# Designing a nanobody against a sigma-70 region 4 domain

The target is an RNA polymerase sigma-70 region 4 domain-containing protein from the Patescibacteria group: MSSKANKTVGYLLSLIKSSDKLNAREKDILTGRIKGETLKKIGKRYEVTAERIRQKEEEAILKLKKNIYQLILFSKLDNKINK

The starting nanobody is: EVQLLESGGGLVQAGDSLRLSCAASGRTSSLTDMGWFRQAPGKEREFVAAINLIVGSTYYADSVKGRFTISRDNAKNTVYLQMNSLKPEDTAIYYCAASTSLAVGRVQSAGFYRYWGQGTQVTVSS

Predicted complex (target, then binder):
């Protein structure tokens, strides 16, 4: 994994870990997806379909994006990563 | 659910620049990444560039690094591909793509992207 991809993963994991809007299952789903777990594998862990996990991933992403909208950090991260 | 509309393609000469746009509409709130792929006649679709909409990181194929720049309009669901120093080998149909997945290690794989535009032709003559 390239150095830029590692930084992206690290920033995303930090945002997930620090979120007070995500419950523990949502954090586990997003963390697993970032680390490359398939929807099917996560679905087996929670005894739901891969499609249900996909839906929950999308719902959790919406919660993350709302947090980032309120954070000046997004602008700082964008400047550092793109430069 | 999500519709992608590319624009800005055309016929140019080698050395010229061109700017592609991709406007996303519909249920865009869960998009994680947007990017560009291209397909030349007789070749497989290949990755060109992508941008992560959450943290802003950018990714480029080696063949376009230093010549192409992907960017976004924070106020709109639009990404741009600025293509400088165009070469005949850049001739292709350029497709906009968008993902709703955080499996970002796959960002250069076409399978990572759920939504695709219809494509815009870029032709670079000698």
């Amino acid at each position: 994994m390239s150095s830029k991809a590692n930084k992206t993963v690290g920033y995303l994991l930090s945002l997930i870990k620090s979120s007070d809007k995500l419950n523990a299952r949502e954090k586990d789903i997003l963390t697993g997806r970032i680390k490359g777990e398939t929807l099917k594998k996560i679905g087996k862990r929670y005894e739901v379909t891969a499609e249900r996990i996909r839906q929950k991933e999308e719902e959790a992403i919406l919660k993350l994006k709302k947090n980032i909208y309120q954070l000046i950090l997004f602008s700082k991260l964008d400047n550092k990563i793109n430069k | 659910e999500v519709q992608l509309l590319e624009s800005g393609g055309g016929l140019v000469q080698a050395g010229d620049s061109l700017r592609l746009s991709c406007a996303a509409s519909g249920r865009t709130s869960s998009l994680t990444d947007m990017g560009w792929f291209r397909q030349a006649p007789g070749k497989e679709r290949e990755f060109v560039a992508a941008i992560n909409l959450i943290v802003g990181s950018t990714y480029y194929a080696d063949s376009v690094k230093g010549r192409f720049t992907i960017s976004r309009d924070n106020a709109k669901n639009t990404v741009y591909l600025q293509m400088n120093s165009l070469k005949p080998e850049d001739t292709a149909i350029y497709y906009c793509a968008a993902s709703t997945s955080l499996a970002v290690g796959r960002v250069q794989s076409a399978g990572f992207y759920r939504y695709w535009g219809q494509g815009t032709q870029v032709t670079v003559s000698s």

The site is mostly helical, with the target's nonpolar Leu12, Leu30, Ile34 and Ile61 among its charged Arg33, Glu57, Glu58 and Lys65. Every structure and binding change here comes from a computational model, not from measurement.

Numbering is sequential along each chain, with no antibody scheme. Mutations always belong to the binder, and contacts run from a binder residue to a target residue. Each round modifies the template, the best design so far.

## 1. G105L

Gly105, in CDR3, has no steady target contact. What does G105L do to predicted binding?

The effect is positive, and this becomes the template. Leu105 rests against Val9, probably burying nonpolar surface that glycine cannot reach. The binder's Ser101 also gains a hydrogen bond to Glu57.

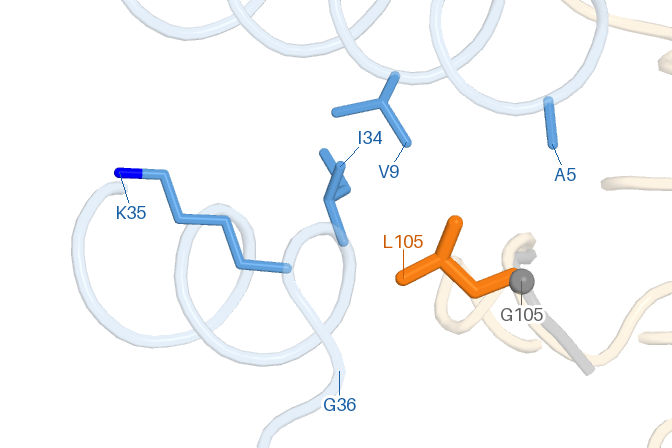
G105L near target Val9 and Ile34, with the old side chain gray, the new one orange and target residues blue. Each close-up shows one of several predicted models, with close polar atoms joined by dashes; only those that persist from model to model count as bonds in the text.

## 2. L31V, T58S, L105D

Leu31 (CDR1) hydrogen-bonds through its backbone to Lys65, Thr58 (CDR2) bonds to Lys4, and Leu105 touches Val9. Does this variant lose predicted affinity?

Yes, a great deal. The pose shifts, Asp105 only grazes Val9, and the binder's Thr100 loses Glu58. A carboxylate may suit that nonpolar spot poorly, though any of the mutations could contribute.

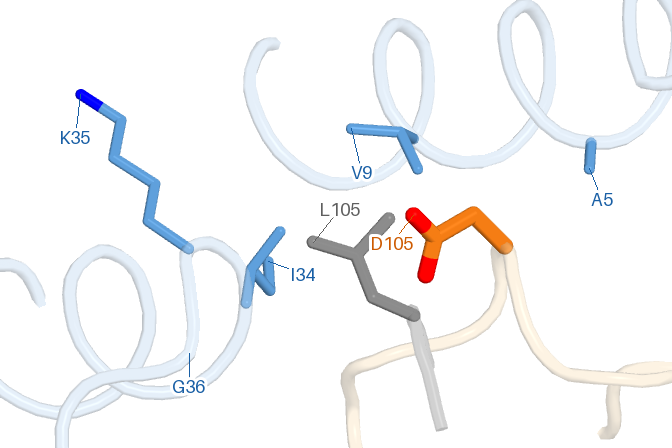
L105D near target Ala5 and Val9.

## 3. L31F, I54A, L102T

Leu31 bonds to Lys65, Ile54 (CDR2) meets Leu12 and Lys65, and Leu102 (CDR3) nestles among Leu12, Leu30, Ile34 and Ile61. Is the variant a stronger predicted partner?

No, a far weaker one, with no reliable pose. Shrinking both Ile54 and Leu102 plausibly removes too much hydrophobic contact.

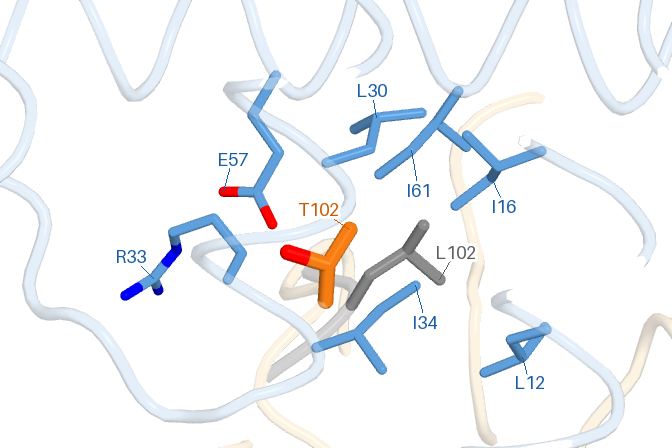
L102T overlaid on the template's pose, near target Leu30, Ile34 and Ile61.

## 4. L31P, S57R, L102I

Leu31 bonds to Lys65, Ser57 (CDR2) bonds to Thr8, and Leu102 occupies its hydrophobic pocket. Is the predicted binder better, worse or equivalent?

Far worse. Arg57 gives up Thr8 and approaches the like-charged Lys7, while Ile102 loses Leu12 and Ser29 loses Lys65. Repulsion and altered shape may both matter.

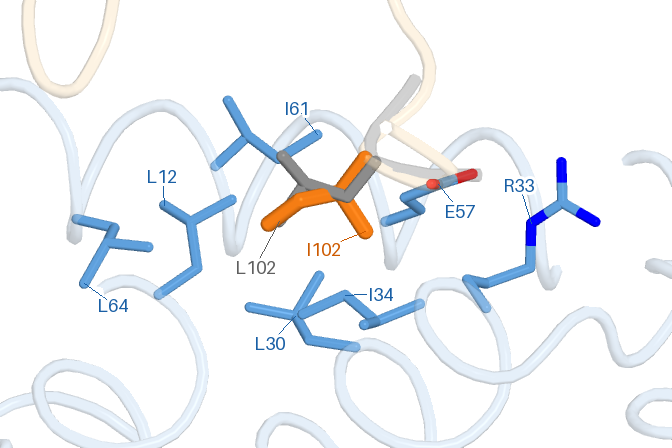
L102I among target Leu30, Arg33, Ile34 and Ile61.

## 5. T28Q, S29W, V55W

In CDR1, Thr28 brushes Lys65 and Ser29 bonds to it through the backbone. Val55 (CDR2) touches Tyr11 and Leu12. How does predicted binding respond?

Very negatively. Trp55 keeps Tyr11 but loses Leu12, and the binder's Thr58 and Thr100 lose hydrogen bonds. The added bulk may unseat the loops.

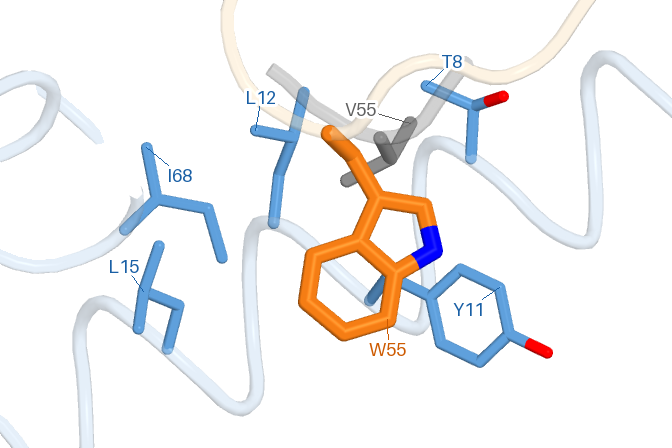
V55W near target Tyr11 and Leu12.

## 6. L31D, Y59L, S101N

Leu31 bonds to Lys65, Tyr59 (CDR2) to Thr8, and Ser101 (CDR3) to Arg33 and Glu57. Is affinity predicted to fall?

Yes, sharply, and the model cannot place the binder with confidence. Disturbed hydrogen bonding is a possible cause, but no mutation can be singled out.

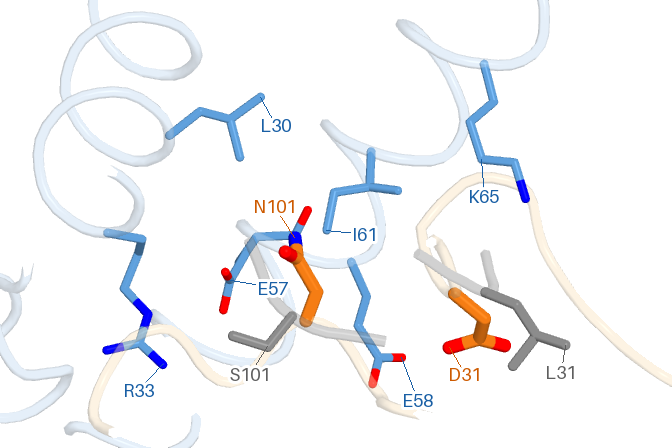
S101N and L31D overlaid on the template's pose, near target Arg33, Glu57 and Lys65.

## 7. L31I, V55I, L105R

Leu31 bonds to Lys65, Val55 touches Tyr11 and Leu12, and Leu105 touches Val9. Should the target gain a stronger partner?

No, the prediction is a weaker one. Arg105 keeps Val9 and bonds to the backbone of Ile34, but Ile55 trades Leu12 for Thr8, perhaps a costly exchange.

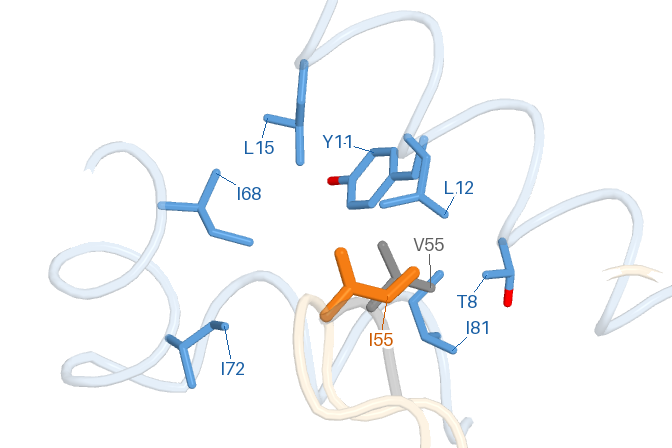
V55I near target Thr8, Tyr11 and Leu12.

## 8. Y59V, V104G, L105I

Tyr59 bonds to Thr8, while Val104 (CDR3) covers Leu12 and Leu105 covers Val9. Better, worse or equivalent in the model?

Much worse. Val59 loses its bond, and Gly104 and Ile105 merely skim the target. CDR3 probably gives up useful hydrophobic contact.

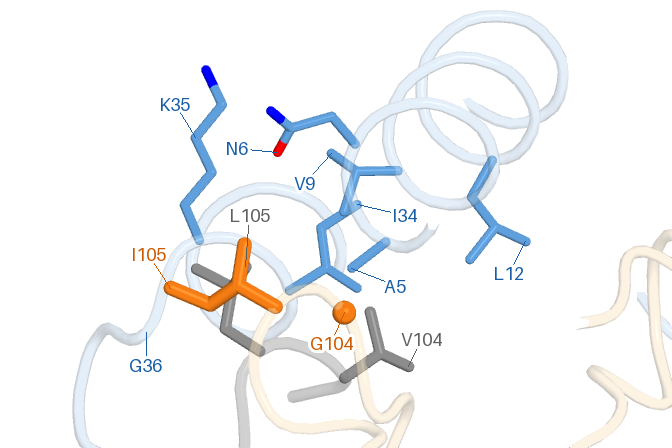
L105I and V104G near target Val9, Leu12 and Ile34.

## 9. I54L, S57Y, A103E

Ile54 meets Leu12 and Lys65, Ser57 bonds to Thr8, and Ala103 (CDR3) touches Arg33. What is the predicted effect?

Strongly negative. Leu54 keeps its partners, but Tyr57 makes no hydrogen bond and Glu103 meets Gly36 with no salt bridge to Arg33. The binder's Thr100 and Ser101 also lose hydrogen bonds, which may explain the drop.

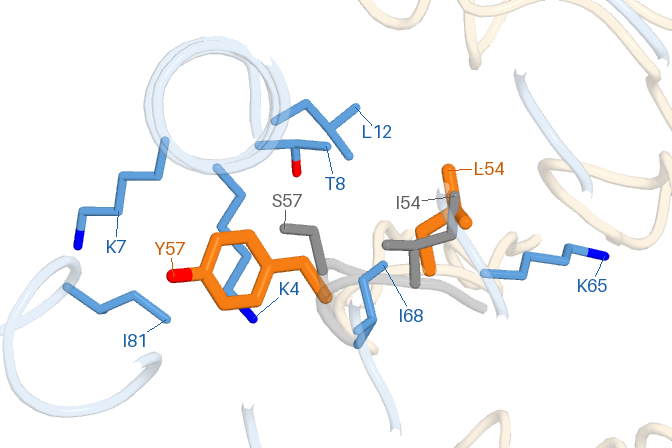
I54L and S57Y near target Lys7, Thr8, Leu12 and Lys65.

## 10. N52L, Y59M, L105M

Asn52 (CDR2) lightly touches Thr8 and Leu12, Tyr59 bonds to Thr8, and Leu105 meets Val9. Does modelled affinity drop?

Yes, steeply. No trustworthy pose emerges, so contacts cannot show why.

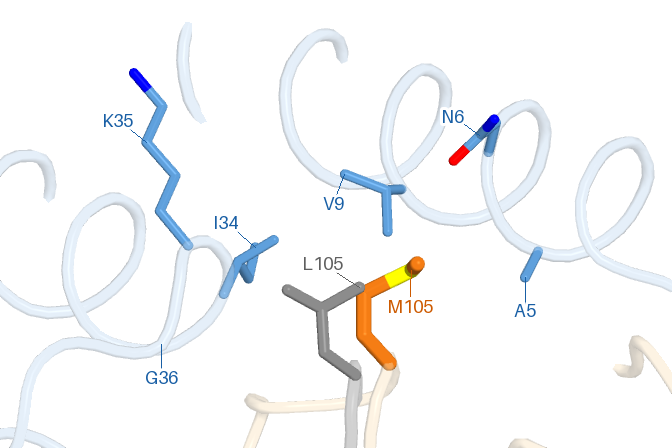
L105M near target Val9 and Ile34.

## 11. N52M

Asn52 sits just within reach of Thr8 and Leu12. Does methionine make a stronger predicted partner?

No, a weaker one. Met52 reaches Leu12, but the binder's Ile54 loses that contact and Ser57 no longer lies against Thr8. The longer side chain seems to displace its neighbours.

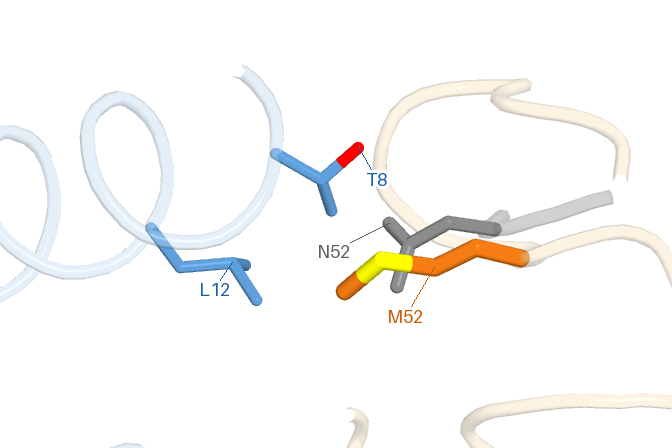
N52M beside target Thr8 and Leu12.

## 12. L31D, S57Y, T100Y

Leu31 bonds to Lys65, Ser57 to Thr8, and Thr100 (CDR3) to Glu58. Is the expected binder better, worse or equivalent?

Far worse, without a dependable pose. Tyrosines may be too bulky for these small polar positions, though Asp31 could also be responsible.

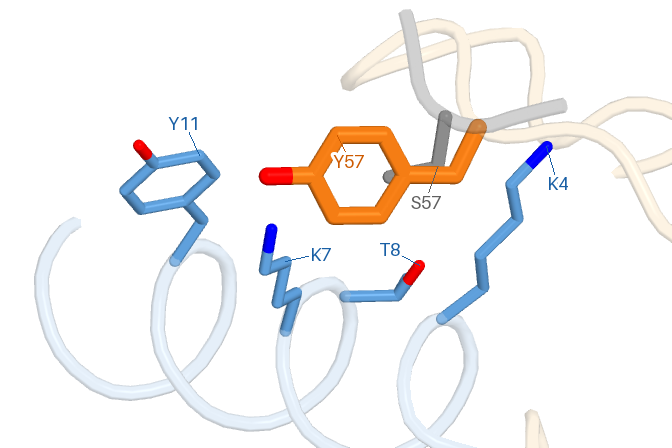
S57Y near target Lys7, Thr8 and Tyr11.

## 13. L31I, G56D, T58Y

Leu31 bonds to Lys65, Gly56 (CDR2) has no steady contact, and Thr58 bonds to Lys4. What happens to predicted binding?

The effect is positive, and all three mutations enter the template. Ile31 keeps its backbone bond, Asp56 has no steady partner, and Tyr58 only brushes Lys4. The binder's Arg114 now lies against Arg54, but the contacts do not explain the gain.

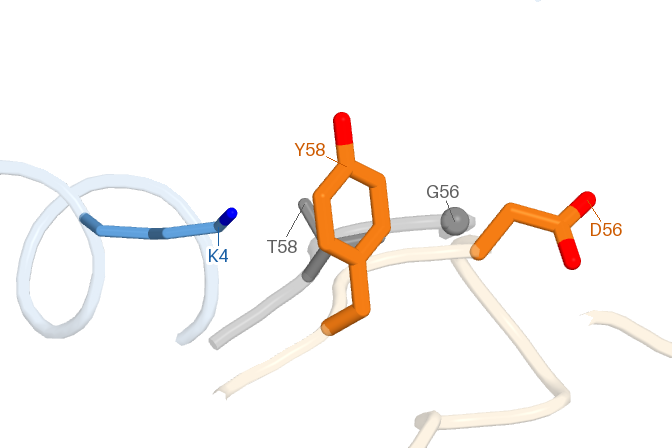
T58Y and G56D near target Lys4.

## 14. S57T, Y59N, T100R

Ser57 and Tyr59 both bond to Thr8, and Thr100 bonds to Glu58. Is predicted affinity lost?

No, it rises, and this is the new template. Thr57 keeps its bond and adds contact with Tyr11, while Asn59 leaves the interface. Arg100 and Arg27 form salt bridges with Glu58, and Ser30 hydrogen-bonds to it. Charge pairing plausibly helps, though no mutation is tested alone.

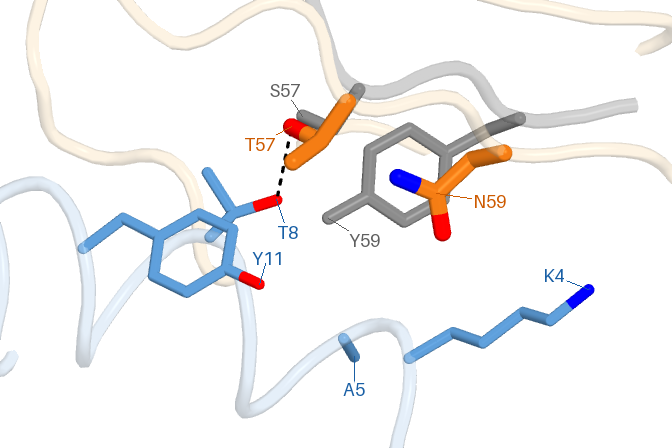
S57T and Y59N near target Thr8 and Tyr11.

## 15. R27N

Arg27 (CDR1) forms a salt bridge with Glu58. Does asparagine give a stronger predicted partner?

No, a roughly equivalent one, so the template stays. The bridge disappears at little apparent cost, perhaps because Arg100 still pairs with Glu58.

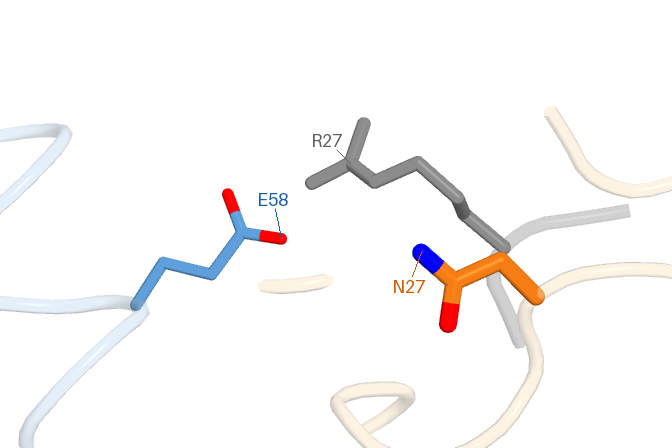
R27N near target Glu58.

## 16. S29T, I54L, L102F

Ser29 bonds to Lys65, Ile54 meets Leu12, Lys65 and Ile68, and Leu102 meets Leu30, Ile34 and Ile61. Better, worse or equivalent by prediction?

Worse. Thr29 and Leu54 keep their partners, and Phe102 additionally reaches Leu12, Ile16 and Leu64, while Leu105 loses Lys35. The ring may crowd the pocket, so extra contacts need not mean a better fit.

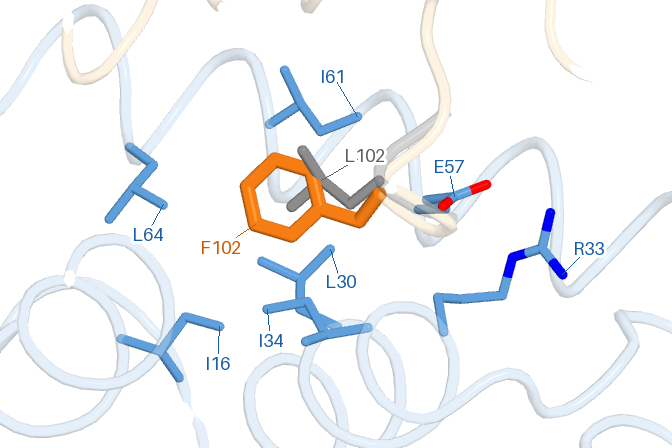
L102F among target Ile16, Leu30, Ile34, Ile61 and Leu64.

## 17. S29V, I54L, L102Q

Again, Ser29 bonds to Lys65, Ile54 spans Leu12 to Ile68, and Leu102 fills its pocket. What is the computed effect on binding?

Strongly negative. Val29 adds Leu62, but Leu54 loses Ile68, and Gln102 loses its side-chain contacts with Leu30 and Ile34 despite keeping its backbone bonds. A polar amide probably suits this greasy pocket poorly.

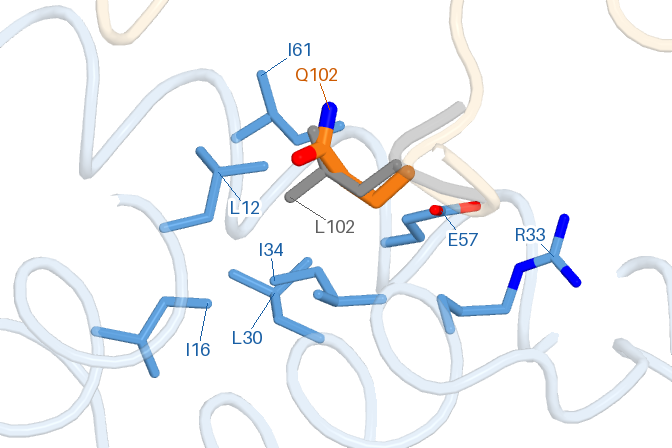
L102Q near target Leu30, Ile34 and Ile61.

## 18. L102Y

Leu102 lies among Leu30, Ile34 and Ile61. Does tyrosine cost predicted affinity?

Yes, heavily, and no convincing pose remains. This lone mutation suggests that the pocket cannot accommodate a large ring tipped with a polar hydroxyl.

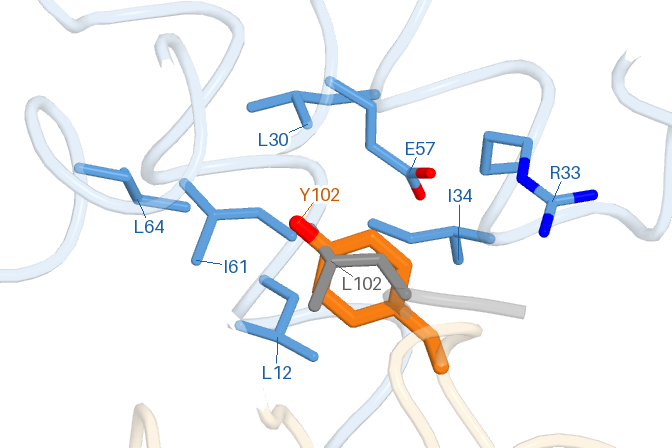
L102Y near target Leu30, Ile34 and Ile61.

## 19. I54A

Ile54 rests against Leu12, Lys65 and Ile68. Does alanine make a stronger predicted partner?

No, a far weaker one. Ala54 retains only a glancing contact with Leu12. Its methyl group is probably too short to cover this patch.

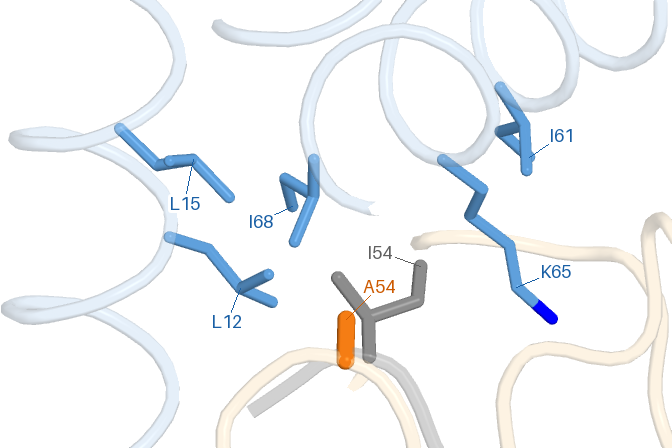
I54A near target Leu12, Lys65 and Ile68.

## What this target wants

The best design comes from round 14 and carries L31I, G56D, S57T, T58Y, Y59N, T100R and G105L. It has a confidently modelled interface and is predicted to bind far better than the start.

Its sequence is: EVQLLESGGGLVQAGDSLRLSCAASGRTSSITDMGWFRQAPGKEREFVAAINLIVDTYNYADSVKGRFTISRDNAKNTVYLQMNSLKPEDTAIYYCAASRSLAVLRVQSAGFYRYWGQGTQVTVSS

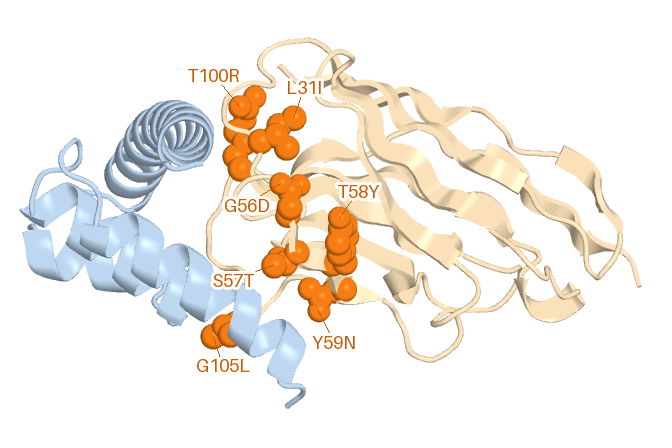
The final complex, with the target pale blue, the binder pale orange and side chains that differ from the start as orange spheres.

The predictions favor well-fitted aliphatic side chains on the binder: Leu102 among the target's Leu30, Ile34 and Ile61, and Ile54 across its Leu12, Lys65 and Ile68. Leu105 helps too, first meeting Val9 and finally Lys35. Single mutations support these three choices. Val55 and Val104 also cover Leu12, though they are only ever changed alongside other residues.

Around this core, the favored design has a small hydroxyl side chain at binder position 57 for Thr8, Ser101 for Arg33, and Arg100 for Glu58. The backbones of Ser29 and Ile31 hold Lys65, while the salt bridge from Arg27 appears dispensable.

The predictions argue against alanine at binder position 54, methionine at 52 and tyrosine at 102. Less certainly, they disfavor other replacements at 102, bulky residues at 55 and 57, and charge at 105.